The target was a DUF6894 domain-containing protein from an unclassified Bradyrhizobium, and the sequence used may represent only one domain of it.

Target sequence: MPQYRFDLIGELAARDITGHECMNDTEARRDGDLLAHRLVSEKPSLLSDRNFIIVRNDKGDEIYRAPLALH

The site combined an exposed strand edge and its adjoining loops with one face of a helix. The binder, a 93-residue minibinder, paired its fourth strand with that edge and laid other parts of its sheet against the helix.

Starting binder: QRLNGRYNFKSPEEIEENKEVMRVVREALREEGLEFDKDLSTGSMSTSLLPGEPHPFTLFEFNAPDFDLMVAQEGGTLRIFLSVKTEEEILNQ

Predicted complex (target, then binder):
Amino acid sequence: MPQYRFDLIGELAARDITGHECMNDTEARRDGDLLAHRLVSEKPSLLSDRNFIIVRNDKGDEIYRAPLALH
Amino acid sequence: QRLNGRYNFKSPEEIEENKEVMRVVREALREEGLEFDKDLSTGSMSTSLLPGEPHPFTLFEFNAPDFDLMVAQEGGTLRIFLSVKTEEEILNQ
């Protein structure tokens, strides 16, 4: 399965050094949204319109931005 | 439910799982050219089980002089987020 990276950018910047395998870009976008939701739920200080999970494919291309927002 | 890493009492199985998490984290950092040579027992840990989710979501936060970590664990998945401090940031600590 293709590997994706889920980098945090904004007020806090952190690089995903593990990666995660997803079937396709659609699943990777869904995973990015779920991760963003769980991070905000667990660490509310991350909630901001400036903070995103950037979903990148194995070429390093950004395919999606998941905002760190409440759902 | 939140668990504070400094104050939680863990089963033998949970203790062994935490040691394995730290082993994986140290190996991943070494691959990034970073040594994890200090005890991170002073880091923070929080765990919650969101409604409708099959597994708890645990977030570990560890701070070192030259980098910061967030480690997210859910089920069998471990995600390591690394923030490497600049030389200026290190000197201002």

All structures and effects described here came from computational prediction, and real binding may differ. Each mutant was built on and compared with the reference, the best design up to that point, which was initially the starting binder.

The first mutant combined Phe57 to Leu, Leu59 to Ile and Ile80 to Val, and predicted affinity fell. In the binder's second strand, Phe57 had rested against target Arg38, Leu39 and Glu42, whereas Leu reached only Arg38. Ile59 also lost touch with target Leu39, while Val80 preserved the fourth strand's contacts with target Ile17 and Thr18. Thinner packing on the helix was a plausible cause, though no mutation was tested alone.

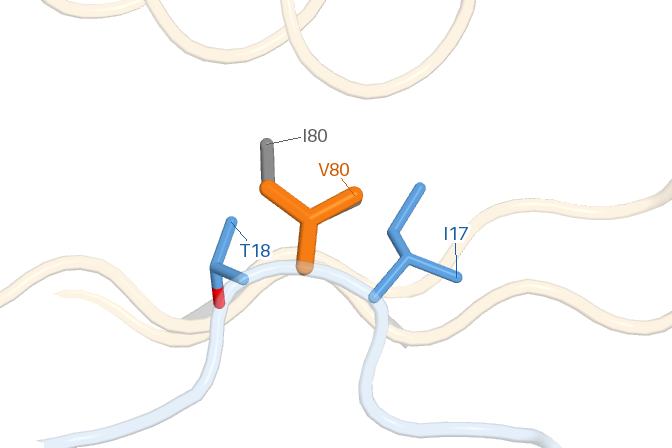
Ile80 to Val beside target Ile17 and Thr18, with the old side chain in gray, the new one in orange and target residues in blue. The close-ups each come from a single predicted structure, whose polar contacts are dashed; the text goes by what most predictions agree on, which may be fewer bonds.

Phe81 to Leu, in the fourth strand, left predicted affinity about the same. The smaller side chain stayed against target Asp16 but no longer reached target Leu35, suggesting that this hydrophobic contact contributed little. The reference kept Phe81.

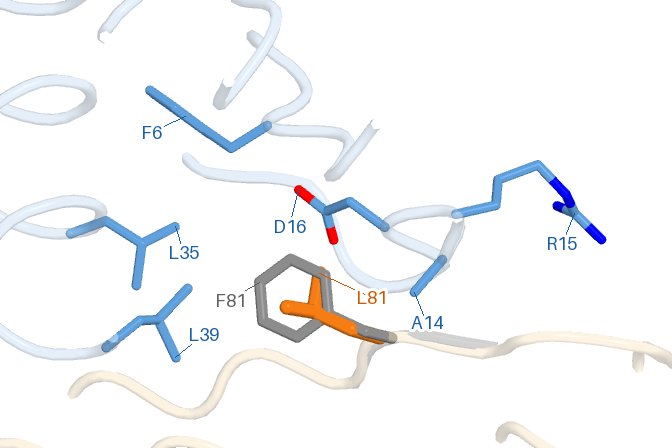
Phe81 to Leu among target Phe6, Asp16, Leu35 and Leu39.

With Phe57 to Asp, predicted affinity dropped. Where the ring had covered three residues of the target helix, Asp only grazed Arg38. Binder Ser48 also lost its hydrogen bond to target Glu42, and binder Glu53 its salt bridge to Arg38. A short carboxylate probably covered this surface poorly and may have been unwelcome so near Glu42.

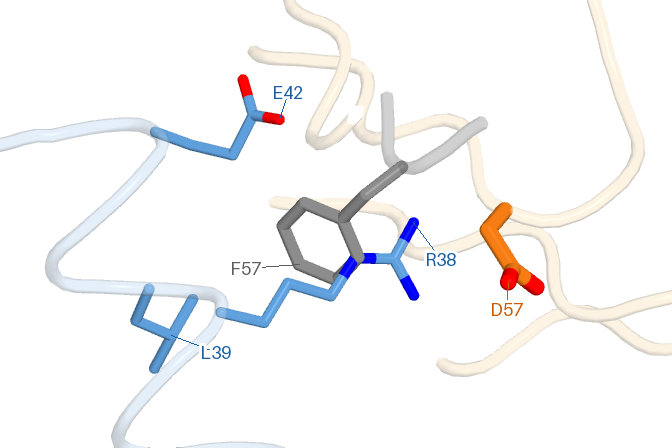
Phe57 to Asp facing target Arg38, Leu39 and Glu42.

Glu32 to Gly lowered predicted affinity. From the binder's second helix, Glu32 had formed a salt bridge with target Arg15 and leaned on target Ile17, and Gly did neither. Glycine also tends to destabilize helices, so the cost could have come from the fold as well as the missing contacts.

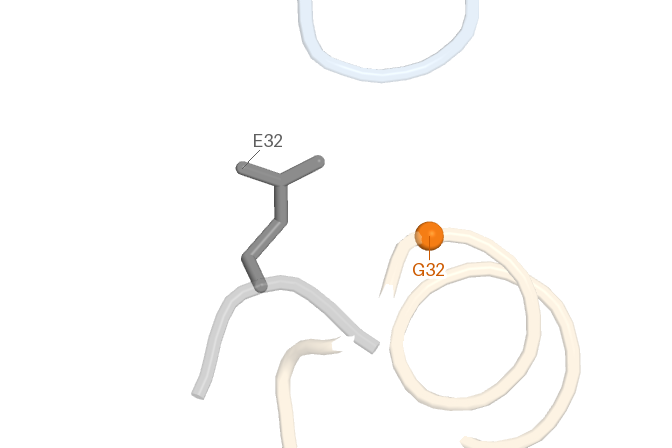
Glu32 to Gly, with the old binder overlaid on the new pose and no target residue near enough to draw.

When Leu78 to Lys, Ile80 to Phe and Phe81 to Trp were made together, predicted affinity fell sharply. The complex could no longer be modelled with confidence. All three lay in the fourth strand, where Leu78 had brushed target Thr18, Ile80 had made backbone hydrogen bonds with target Ile17 and Thr18, and Phe81 had met target Asp16 and Leu35. Two larger rings and a new charge may have disrupted the pairing, but their separate effects were unknown.

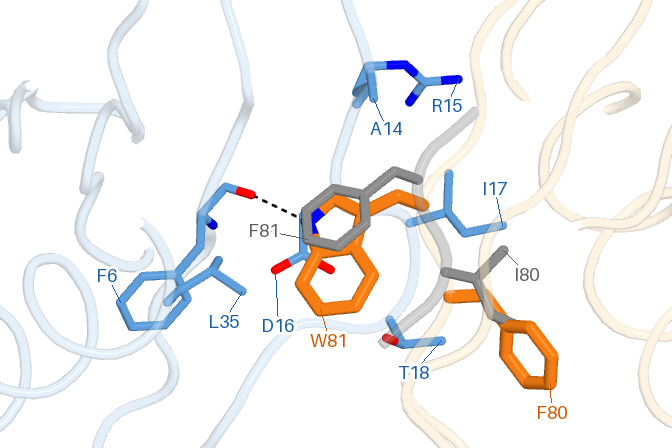
Phe81 to Trp and Ile80 to Phe near target Phe6, Asp16, Ile17, Thr18 and Leu35.

Ser41 to Val, in a binder loop, raised predicted affinity. Neither side chain made a lasting contact with the target. Elsewhere, binder Phe81 picked up target Phe6 and binder Arg79 released target Leu35, but the same exchange had accompanied Glu32 to Gly, so the contacts did not explain the gain. This mutant became the reference.

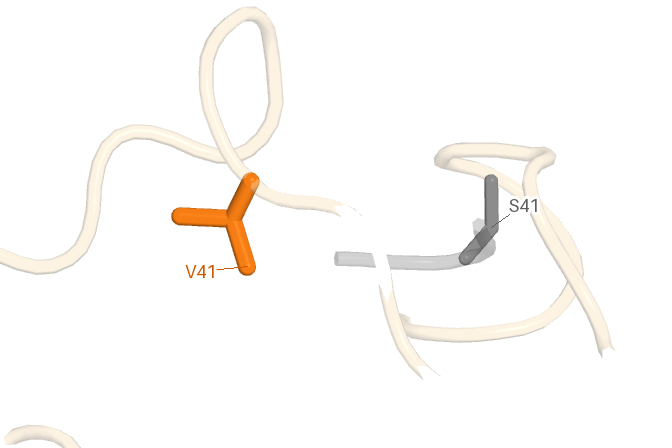
Binder Ser41 to Val, with the old binder superposed on the new pose and no target residue close enough to show.

Combining Ala28 to Asn, Phe81 to Ile and Leu82 to Arg brought a large fall in predicted affinity. No reliable pose emerged. Ala28, in the second helix, had lightly touched target Ile17, and Phe81 had packed against target Phe6, Asp16 and Leu35. Leu82 had also met Ile17 while pairing its backbone with target Arg15. Polar groups beside Ile17, including a positive charge near Arg15, were possible culprits that this mutant could not separate.

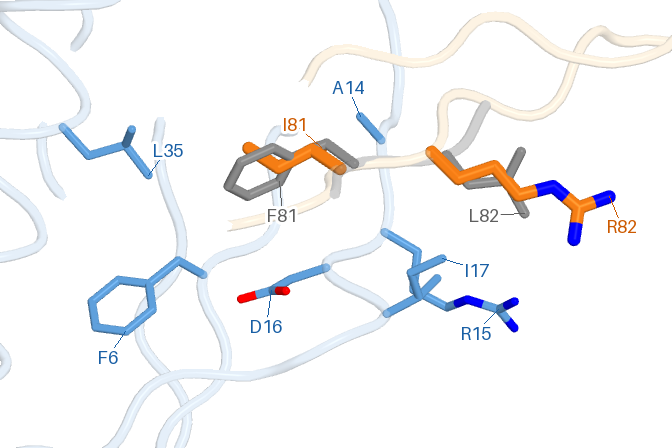
Phe81 to Ile and Leu82 to Arg near target Phe6, Arg15, Asp16, Ile17 and Leu35.

Glu35 to Asp, in a binder loop, made no appreciable difference to predicted affinity. The charge was conserved, and neither residue engaged the target steadily. Binder Ser83 stopped packing against target Ala14 at no evident cost, and the reference stood.

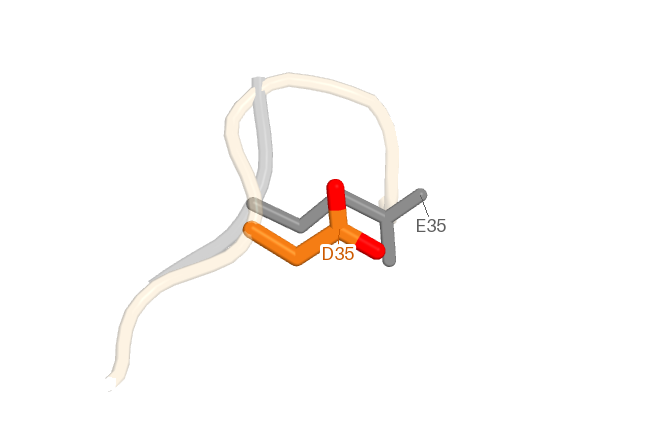
Binder Glu35 to Asp, with no target residue within drawing range.

The next mutant carried Lys19 to Pro, Leu50 to Glu and Asp68 to Arg, and predicted affinity rose. In a binder loop, Leu50 had only skimmed target His37. Glu packed against that histidine, hydrogen-bonded to it and formed a salt bridge with target Arg38. Position 19, in the second helix, stayed clear of the target, and Arg68, in the third strand, gained only a faint contact with target Leu12. An acid suited to the His37 and Arg38 patch was the likeliest explanation, although its effect was not isolated. All three mutations passed into the new reference.

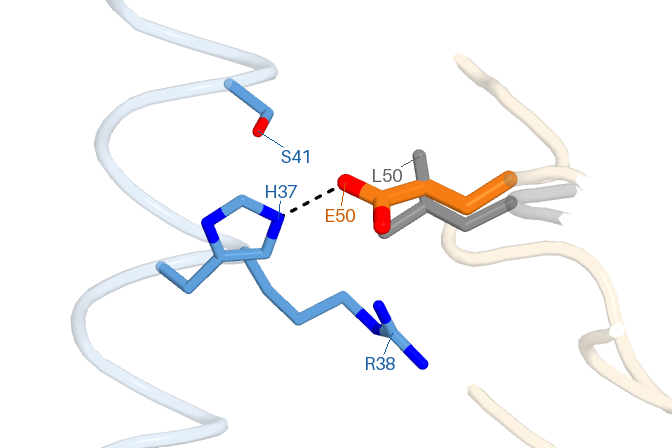
Leu50 to Glu beside target His37, Arg38 and Ser41.

With Ala28 to Tyr, Ile80 to Tyr and Leu82 to Phe together, predicted affinity declined. Tyr28 added a hydrogen bond to target Arg15, and all three rings packed against target Ile17. The strand pairing survived, but position 80 lost its backbone hydrogen bond to target Thr18, and binder Leu3 lost contact with that residue too. The combined bulk may have crowded the strand edge.

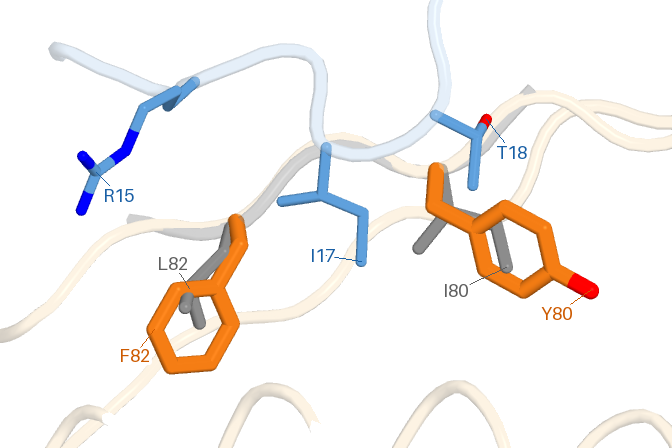
Ile80 to Tyr and Leu82 to Phe around target Arg15, Ile17 and Thr18.

After Leu82 to Ile, predicted affinity held steady. The backbone hydrogen bond to target Arg15 remained, and Ile added a contact with target Ile17 that Leu lacked in this reference. Either aliphatic residue appeared to suit the strand, and Leu82 was retained.

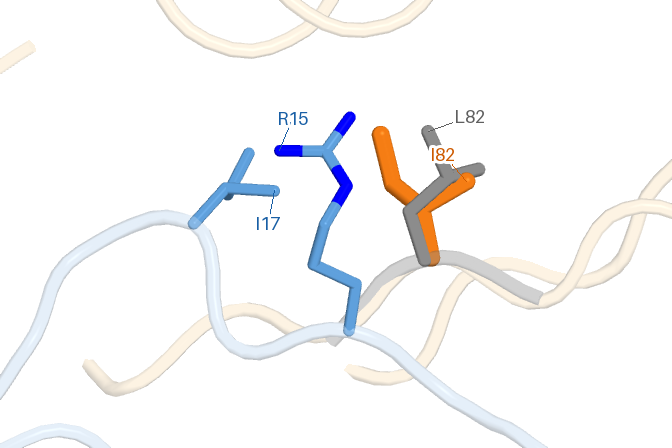
Leu82 to Ile next to target Arg15 and Ile17.

Phe57 to His left predicted affinity essentially unchanged. Like Phe in the reference, His lay against target Arg38 and Glu42, and it also hydrogen-bonded to Glu42. Set beside the Asp result, this suggested that a flat ring served the position even when polar. The reference kept Phe57.

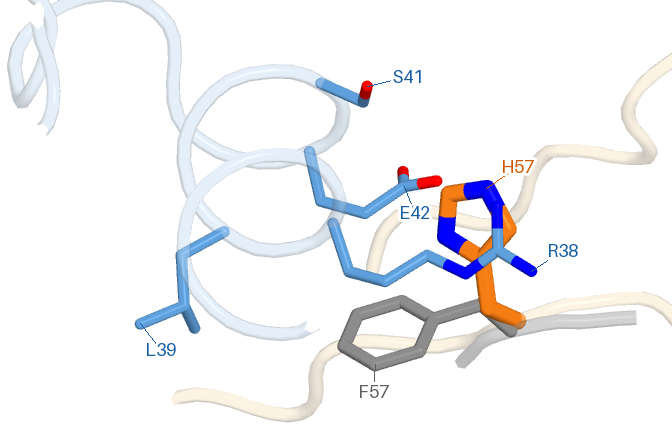
Phe57 to His against target Arg38, Leu39, Ser41 and Glu42.

Glu31 to Ile, in the binder's second helix, had little effect on predicted affinity. Glu31 had formed a salt bridge with target Arg15, while Ile made no stable contact. The bridge may have been dispensable because binder Glu32 still paired with the same arginine. The mutation was not adopted.

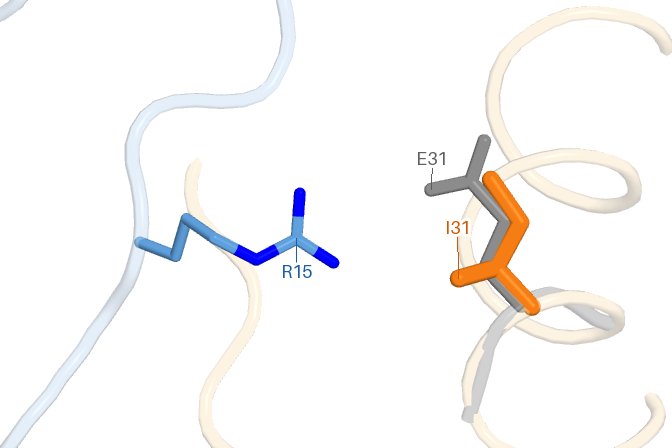
Binder Glu31 to Ile near target Arg15.

Ala28 to Trp, Glu50 to Asn and Phe57 to Gln jointly reduced predicted affinity. Trp28 added packing on target Arg15 to the existing contact with Ile17. However, Asn50 gave up the interactions with target His37 and Arg38 and merely brushed target Ser41, and Gln57 kept Arg38 but lost Glu42. A weaker hold on the target helix fitted the earlier results, though the bulky Trp could also have contributed.

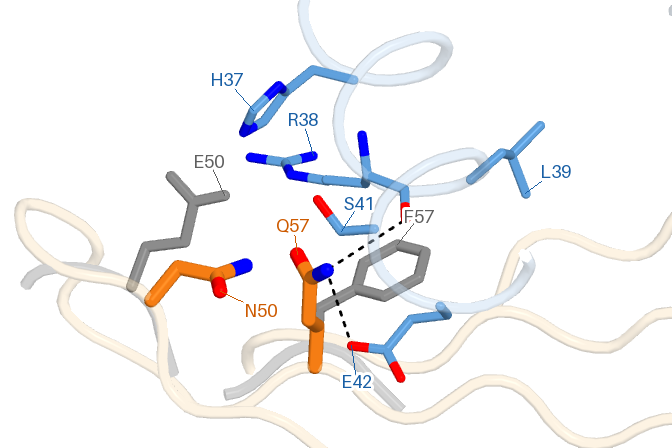
Phe57 to Gln and Glu50 to Asn along target His37, Arg38, Leu39, Ser41 and Glu42.

Glu53 to Asp kept predicted affinity roughly level. The shorter acid still reached target Arg38 from its binder loop and preserved the salt bridge, so exact length seemed unimportant here. Glu53 stayed in the reference.

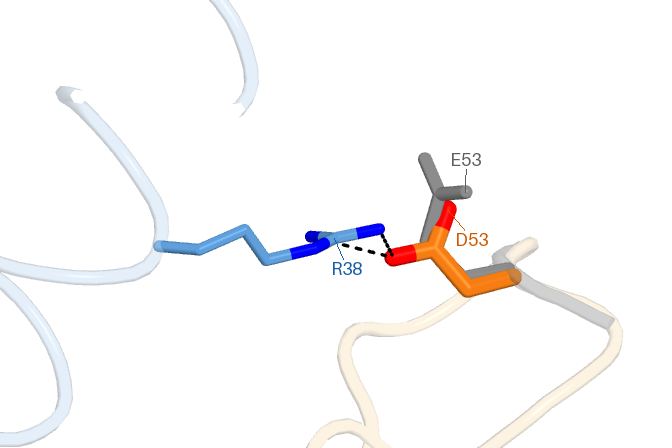
Glu53 to Asp beside target Arg38.

With Phe81 to Glu, predicted affinity was about as before. Glu lost the ring's packing on target Phe6 and Leu35 and brought its charge close to target Asp7 and Asp16, though it kept touching Asp16 and hydrogen-bonded to its backbone. That bond may have offset the losses. Together with the Leu result, this implied that the ring was not essential, but the reference was left as it was.

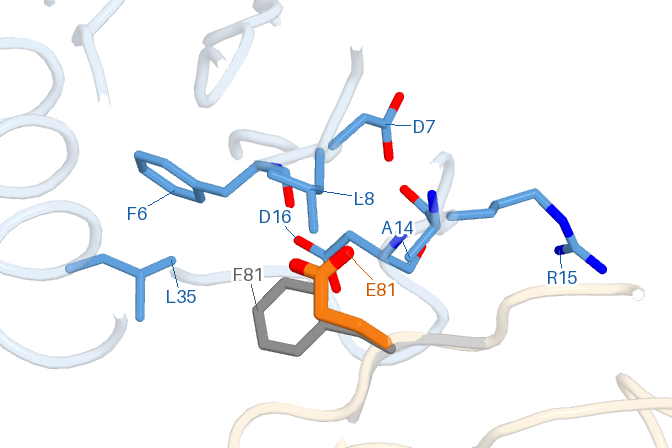
Phe81 to Glu among target Phe6, Asp7, Asp16 and Leu35.

Leu59 to Gln caused predicted affinity to fall. Leu had packed against target Leu39 and Glu42, whereas Gln made only glancing contact with Glu42. Binder Glu50 also let go of target His37, and binder Glu61 no longer packed against target Lys43. A polar amide was probably a poor partner for Leu39, loosening the binder along the helix.

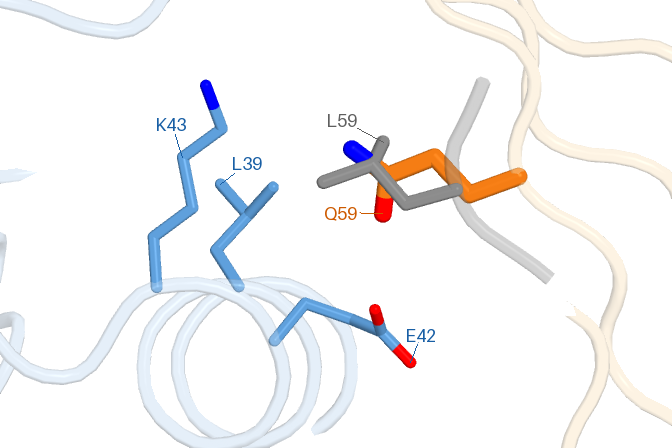
Leu59 to Gln facing target Leu39, Glu42 and Lys43.

The best design overall was the starting binder with Lys19 to Pro, Ser41 to Val, Leu50 to Glu and Asp68 to Arg. Its predicted affinity was far above that of the start, and its interface was modelled with confidence.

Final binder: QRLNGRYNFKSPEEIEENPEVMRVVREALREEGLEFDKDLVTGSMSTSLEPGEPHPFTLFEFNAPDFRLMVAQEGGTLRIFLSVKTEEEILNQ

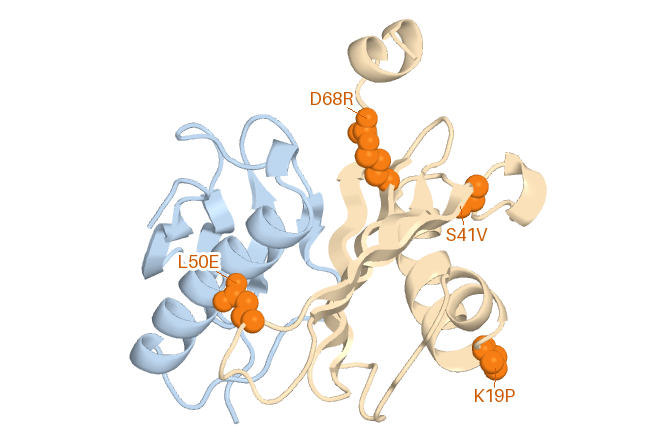
The final complex, with the target in pale blue, the binder in pale orange and side chains that differ from the start as orange spheres.

Overall, the predictions favored a binder that held both the strand edge and the helix. At the edge, binder positions 80 and 82 paired through their backbones with target Ile17 and Arg15. Ile suited position 80, Leu or Ile suited 82, and position 81 accepted Phe, Leu or Glu. Glu32, bridging to Arg15, was worth keeping, while Glu31 was replaceable. Over target Arg38, Leu39 and Glu42, the preferred side chains were a ring at binder position 57, either Phe or His, and a hydrophobic Leu at 59. Acids at binder positions 50, 53 and 74 surrounded Arg38, with Glu50 also reaching His37. Val at binder position 41 was favored without any direct contact. The predictions argued against Asp at 57, Gln at 59, Gly at 32, and introducing several bulky or polar side chains at once in and around the paired strand.